Our starting design is a nanobody of 114 residues, modelled against nicotinate-nucleotide adenylyltransferase from Gammaproteobacteria. All structures and binding outcomes here come from computation, and none has been measured.

Target sequence: MKIAVFGSAFNPPSLGHKSVIESLSHFDRVLLLPSIAHAWGKEMLDYALRIQLVDAFIVDLNMTNVERCTIEETLLDRAQSSVTTYAVLEALQVENPTAELTFVIGPDNFFNFAKFYNAEEIVRRWSVMACPEKVAIRSTDIRTLLADGKKINHLTTPNVCAMLVENNYY

Starting design: QVQLVESGGGLVQAGGSLRLSCAASGSISKYIITGWYRQAPGKQRELVAAIIGKSFIEYADSVKGRFTLSRDNAKNTVYLQMNSLKPEDTAVYYCNVYDRRDYWGQGTQVTVSS

Predicted complex (target, then binder):
């Protein structure tokens, strides 16, 4: 069994993220791993709200092998200082002892990979794959248009768009 | 069902050492999280140390450098070596494992006298 773990902020999910996920069709499972805390010093929508957006995004994707990684929430609830990608991968490997895990990242996380906790051990134990966003639409584009009161339906998926418009998260 | 039995608690003088053991009824290597919590009278239960996955170990700041968590998968036992004990370490110590739900031992008392 081959499992892709796609780590991203999803702040919010975008068609850029969708293009990465579409390139992962050769994996048996694709787990979306939203960042819990501010990565690289950037402000992010609260984690609880972002996982709601990710769940809506997954519904819109309508792909049977794509689901949200939930072990992060378990780790957050129990060991407050241990919520790193490394800890998530460790936990996922125990949960899936025979699986081949691949940590999938977009361009921003690729250029910052050395900043991940225990990055050298991650690459020693698991495959790491950097995927381009073939659709050049980033979460920043969505946040900018929302701040300007402009339409965003061309930048993300229908249910995510509806949630962003209705709730004024950004 | 998982049964967890703690042992090794007791009374010890400050600066002393104790080794806690937790024997599990099933294969301990299959649990996502294995560790120890403690609860002092009038306080909330707090993390002491946990193994996440195969080898990632986290310690509470208050015990770092003094306590060592280890696991023997062949014996289905997790150990907590507690060195340089302080009166503040006095608590009931609980073994915990997590696999989709939490399983707890009944606890073992550790008392550190000054």
């Amino acid at each position: 069994m081959k499992i892709a773990v796609f780590g991203s902020a999803f702040n919010p999910p975008s068609l850029g993220h969708k293009s990465v996920i579409e390139s992962l069709s050769h994996f048996d499972r694709v787990l979306l791993l939203p960042s819990i805390a501010h990565a690289w010093g950037k402000e992010m929508l609260d984690y609880a709200l972002r996982i709601q957006l990710v769940d809506a995004f997954i519904v819109d994707l309508n792909m049977t092998n794509v689901e949200r990684c939930t072990i992060e929430e378990t780790l957050l609830d129990r060991a407050q200082s241990s919520v790193t990608t490394y800890a998530v991968l460790e936990a996922l490997q125990v949960e899936n002892p025979t699986a081949e895990l691949t940590f999938v990242i977009g361009p921003d996380n690729f250029f910052n990979f050395a900043k991940f906790y225990n990055a050298e051990e991650i690459v020693r134990r698991w495959s790491v794959m950097a995927c381009p966003e073939k659709v050049a639409i980033r979460s920043t584009d969505i946040r900018t248009l929302l701040a300007d009161g402009k339409k965003i339906n061309h930048l993300t998926t229908p249910n995510v768009c509806a949630m962003l418009v209705e709730n004024n998260y950004y | 069902q998982v049964q967890l039995v703690e042992s090794g608690g007791g009374l010890v003088q400050a600066g002393g050492s104790l080794r806690l053991s937790c024997a599990a009824s099933g294969s301990i290597s299959k649990y996502i999280i294995t560790g120890w919590y403690r609860q002092a009278p009038g306080k909330q239960r707090e993390l002491v140390a946990a193994i996440i996955g195969k080898s990632f170990i986290e310690y509470a700041d208050s015990v770092k450098g003094r306590f060592t968590l280890s696991r023997d998968n062949a014996k289905n036992t997790v150990y907590l070596q507690m060195n340089s004990l302080k009166p503040e370490d006095t608590a009931v110590y609980y073994c915990n494992v997590y696999d989709r739900r939490d399983y707890w031992g009944q606890g073992t008392q550790v008392t550190v006298s000054s």

Residues are numbered sequentially along each chain, without an antibody numbering scheme. The binder sits on a largely helical face of the target. In CDR1, Ile32 rests against the target's Ile71, Ala91 and Glu95, and Ile33 against its Leu75 and Arg78. In CDR2, Ile52 also meets Leu75, while Lys54, Ser55 and Phe56 hydrogen bond to the target's Glu90, and Glu58 reaches its Ala79 and Ser81. In CDR3, Tyr98 lies along the target's Thr74 and Arg78, and Asp102 forms a salt bridge with that arginine. Each candidate is made from the best design so far, called the working design, and compared with it.

Introduced into the binder, Phe56Leu gives a predicted affinity that is improved. The phenylalanine in CDR2 lies against the target's Tyr86, Ala87, Glu90 and Tyr117. Leucine keeps Tyr86 and Ala87, but in this model it gives up Tyr117 and Glu90, backbone hydrogen bond included, and the binder's Glu58 lets go of Ser81. These losses do not explain the gain, although a smaller nonpolar group may settle more easily against the helix. Leu56 enters the working design.

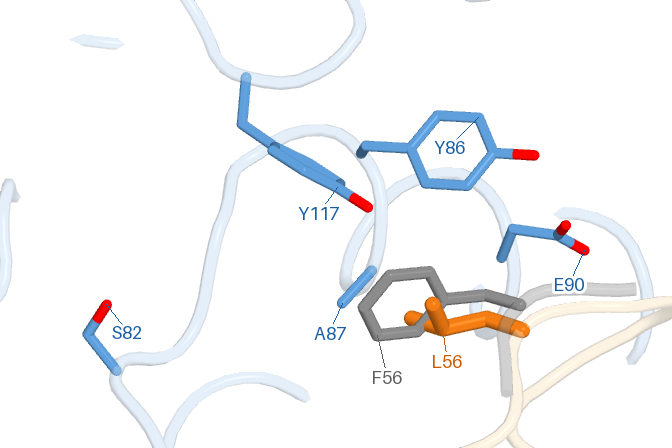
Phe56Leu beside the target's Tyr86, Ala87, Glu90 and Tyr117, with the old side chain in gray, the new one in orange and target residues in blue. These views use one predicted model apiece and draw its polar contacts as dashes; some don't hold up in repeat predictions, and the text doesn't count them.

If we introduce Gly53Arg, what we see is much looser predicted binding. This CDR2 glycine only grazes the target's Glu90, Ala91 and Val94, and with arginine there the binder has no reliable placement. A nearby glutamate might seem to invite a positive charge, but the loop probably lacks room for a long side chain. Gly53 stays.

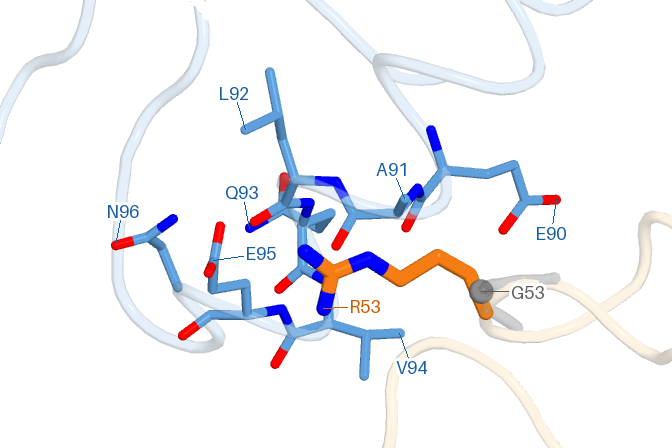
Gly53Arg laid onto the working design's pose, near the target's Glu90, Ala91 and Val94.

In comparison to the working design, the binder carrying Leu56Ala shows essentially no change in predicted affinity. Alanine still touches the target's Tyr86 and Ala87, and it regains the packing and backbone hydrogen bond with Glu90. Nearby, the binder's Ile52 meets Ala91, Ser55 hydrogen bonds to Tyr86, and Glu58 rests on Ala79. These adjustments may make up for the smaller side chain. With nothing gained overall, we keep leucine.

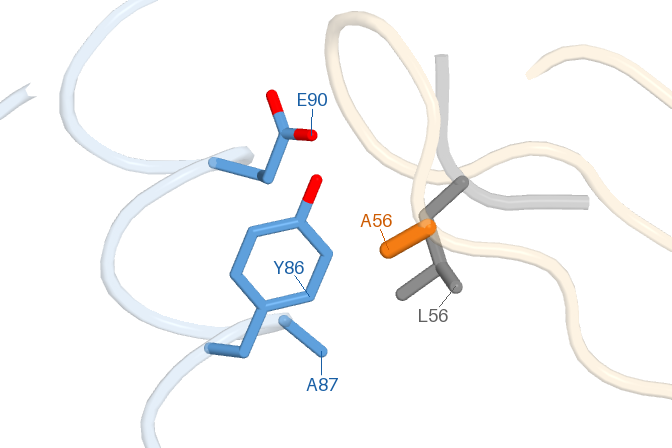
Leu56Ala with the target's Tyr86, Ala87 and Glu90.

With Glu58Pro on the binder, predicted affinity decreases relative to the working design. By now this CDR2 glutamate merely brushes the target's Ala79 and Ser81, and proline makes no lasting contact. The binder's Ile52 picks up Ala91, but Leu56 loses Tyr86. Proline restricts the backbone and removes an amide hydrogen, so the cost may come from reshaping CDR2. Glu58 is retained.

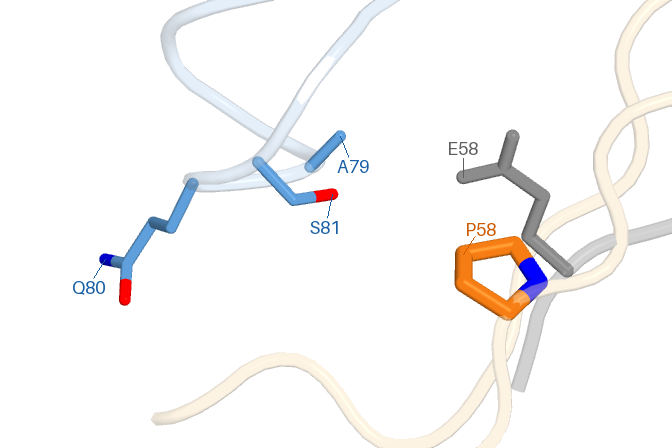
Glu58Pro near the target's Ala79, Gln80 and Ser81.

The computed verdict on Asp102Ser is greatly reduced binding. The aspartate in CDR3 pairs with the target's Arg78, whereas serine is shorter and uncharged, and the candidate finds no dependable pose. The salt bridge appears to be an anchor that a hydroxyl cannot replace, and Asp102 stays.

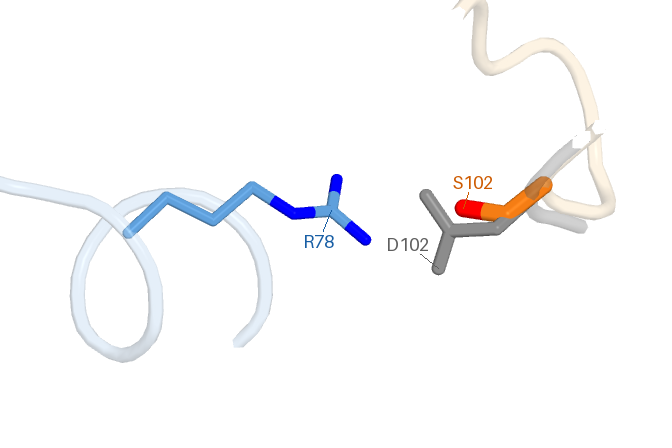
Asp102Ser laid onto the working design's pose, opposite the target's Arg78.

The next change is Ile32Leu, and the binder's modelled hold on the target becomes far looser. Isoleucine in CDR1 fits among the target's Ile71, Ala91 and Glu95, but with leucine the complex cannot be placed with confidence. The two residues are equal in size and similarly hydrophobic, which points to shape: isoleucine branches at the beta carbon, and leucine one carbon farther out. We keep isoleucine.

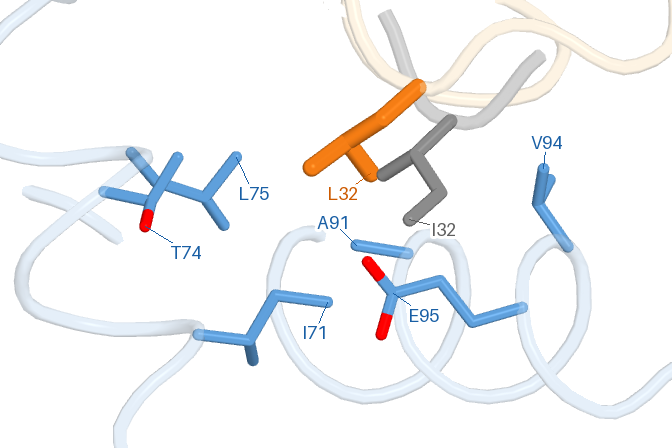
Ile32Leu among the target's Ile71, Ala91, Val94 and Glu95.

Placed in the binder, Ile32Thr gives a predicted affinity that is roughly conserved. Threonine touches the same target residues, Ile71, Ala91 and Glu95, and adds a hydrogen bond to Glu95. The binder's Tyr98 also gains one to Thr74. Threonine shares isoleucine's beta branch, which supports the argument from shape, and its polar bond may offset the lost nonpolar surface. The working design is unchanged.

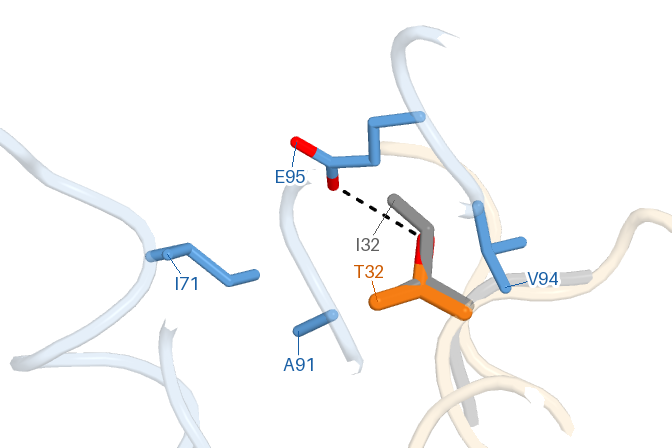
Ile32Thr with the target's Ile71, Ala91, Val94 and Glu95.

If we introduce Ile32Phe, we see far looser binding in the prediction. Isoleucine's fit against the target's Ile71, Ala91 and Glu95 gives way to an uncertain pose. The ring is bulky and the side chain lacks a beta branch, so it probably cannot sit in this space between helical residues. Ile32 again remains.

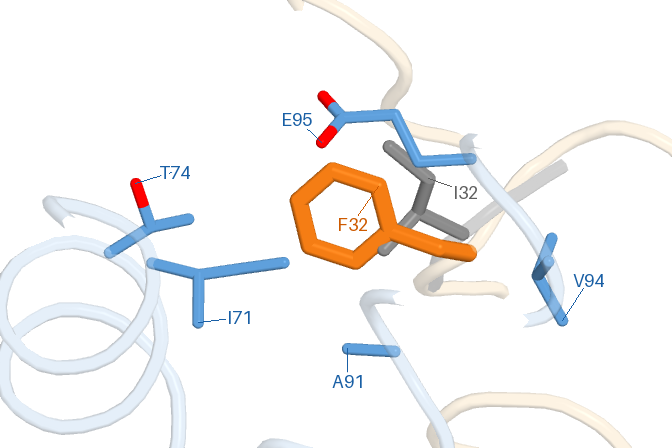
Ile32Phe beside the target's Ile71, Thr74, Ala91 and Glu95.

Compared with the working design, the binder carrying Tyr98Met shows a gain in predicted affinity. Methionine lies against the target's Thr74 and Arg78 just as tyrosine does, and the main differences appear elsewhere. The binder's Arg100 now hydrogen bonds to Thr70, packs against Ile71 and forms a salt bridge with Glu95, while Ile32 loses touch with Glu95. A slimmer, flexible side chain plausibly lets CDR3 settle so that the arginine can reach the target. Met98 joins Leu56 in the working design.

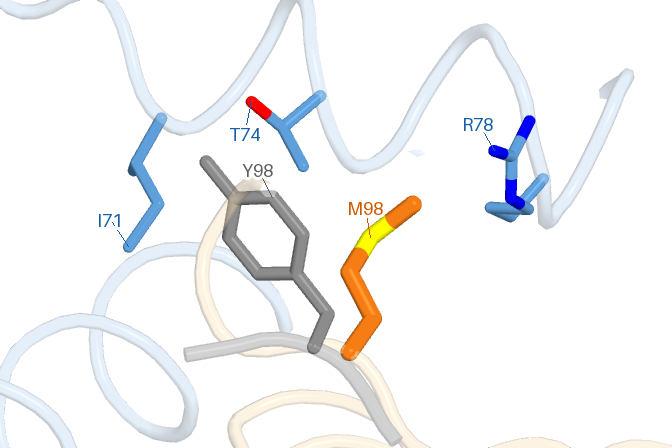
Tyr98Met against the target's Ile71, Thr74 and Arg78.

With Leu56Arg on the binder, predicted affinity falls far below that of the working design. In the current model, leucine contacts the target's Tyr86, Ala87 and Glu90, with a backbone hydrogen bond to the last. The arginine candidate has no trustworthy pose. A long, charged group seems ill suited to a spot that accepts leucine or alanine, even with a glutamate close by. Leu56 is kept.

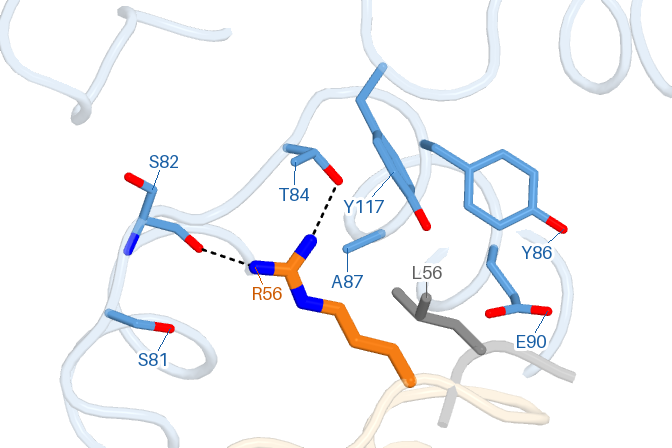
Leu56Arg near the target's Tyr86, Ala87, Glu90 and Tyr117.

The verdict on Leu56Gly is sharply reduced binding in the model. The backbone hydrogen bond to the target's Glu90 survives, but all of this position's packing against Tyr86, Ala87 and Glu90 disappears. Since alanine is tolerated in the earlier working design, the site seems to need at least a methyl group, and glycine may also make the loop too flexible. We keep leucine.

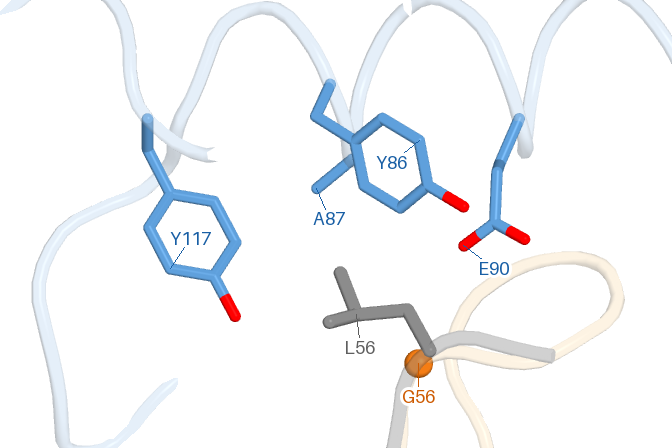
Leu56Gly with the target's Tyr86, Ala87, Glu90 and Tyr117.

We change Arg100His, and the predicted hold on the target is looser. Arginine reaches from CDR3 to the target's Thr70, Ile71 and Thr74 and pairs its charge with Glu95. Histidine, shorter and mostly neutral, manages only a hydrogen bond to Glu95. A new hydrogen bond from the binder's framework Tyr37 to Arg78 does not make up the difference. Both reach and charge seem to matter, and Arg100 stays.

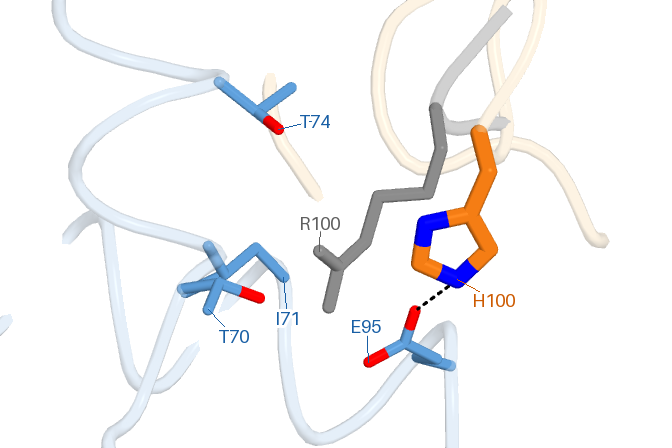
Arg100His facing the target's Thr70, Ile71, Thr74 and Glu95.

Introduced again, now alongside Met98, Ile32Leu gives a predicted affinity that is severely compromised. This time there is a pose to inspect. Leucine keeps the target's Ile71 and Ala91 but loses Val94, which isoleucine now touches. The binder's Tyr37 gains a hydrogen bond to Arg78, but Lys54 loses its backbone bond to Glu90, and Leu56 no longer packs against Tyr86 or Glu90. A misfit in CDR1 thus appears to unseat CDR2, and isoleucine is retained.

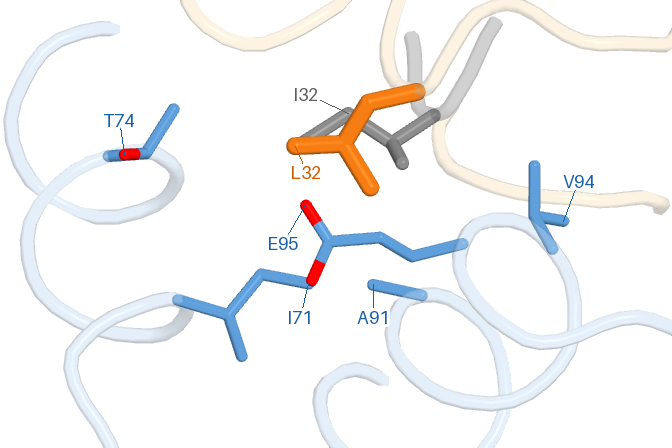
Ile32Leu in the Met98 design, with the target's Ile71, Ala91, Val94 and Glu95.

If we introduce Lys30Met, what the model gives is much looser binding. The CDR1 lysine hardly meets the target's Val94, whereas methionine packs against it. The binder's Tyr37 also packs against Arg78 and hydrogen bonds to its backbone, and Glu58 rests on Ala79. These added contacts do not account for the loss. One possibility is that lysine's charge is useful near the target's acidic Glu95. Lys30 remains.

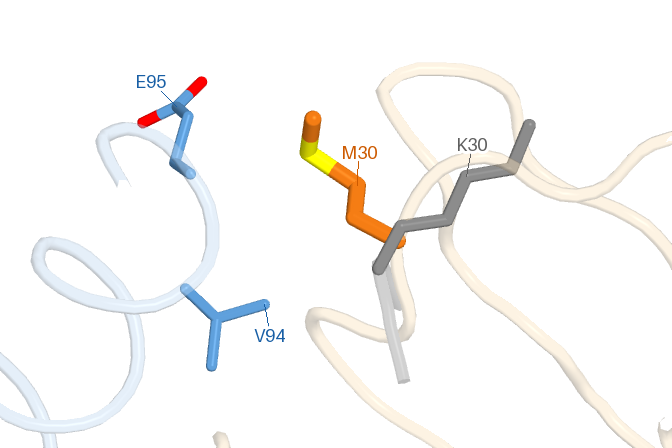
Lys30Met next to the target's Val94 and Glu95.

In comparison to the working design, the binder carrying Gly53Tyr shows a large loss of predicted affinity. Glycine's light touch on the target's Glu90, Ala91 and Val94 is replaced by no convincing pose at all. Tyrosine and arginine differ in chemistry but are both large, which suggests crowding against the helix or a backbone shape that needs glycine. Gly53 is kept.

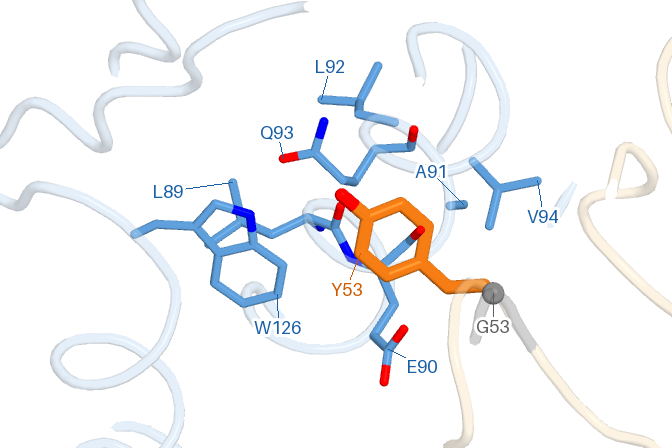
Gly53Tyr laid onto the working design's pose, near the target's Glu90, Ala91 and Val94.

The best design overall is Phe56Leu+Tyr98Met. It is predicted to bind far better than the starting design, and its modelled interface is moderately confident.

Final design: QVQLVESGGGLVQAGGSLRLSCAASGSISKYIITGWYRQAPGKQRELVAAIIGKSLIEYADSVKGRFTLSRDNAKNTVYLQMNSLKPEDTAVYYCNVMDRRDYWGQGTQVTVSS

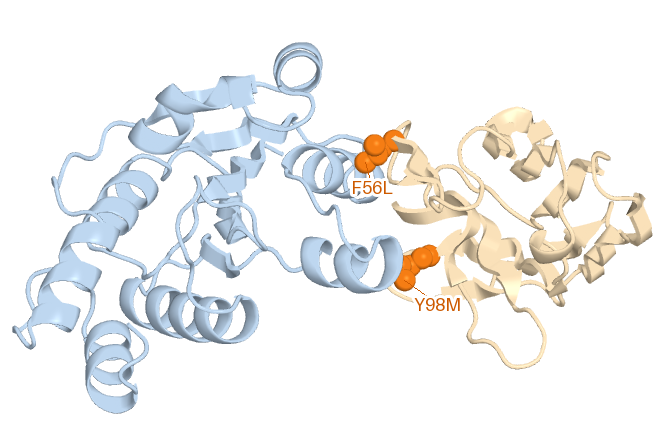
The final complex, with the target in pale blue, the binder in pale orange and the substituted side chains, Leu56 and Met98, as orange spheres.

For this target, the predictions favor a close fit to the helices, supported by paired charges. In CDR3, they favor Asp102 opposite the target's Arg78, Arg100 reaching its Thr70 and Glu95, and flexible Met98 along its Thr74 and Arg78. In CDR1, position 32 does best with a beta-branched residue, isoleucine or threonine, against the target's Ile71 and Ala91. In CDR2, position 56 suits a small or medium aliphatic residue against the target's Tyr86 and Ala87. The binder's Ile33 and Ile52 cover the target's Leu75, and Lys54 and Ser55 hydrogen bond to its Glu90, though no candidate tests those positions.

The predictions disfavor large residues at binder position 53, leucine or phenylalanine at 32, arginine or glycine at 56, proline at 58, and giving up the charge at 30, 100 or 102. They favor leaving Gly53, Lys30 and Glu58 in place, even though these residues make little contact with the target.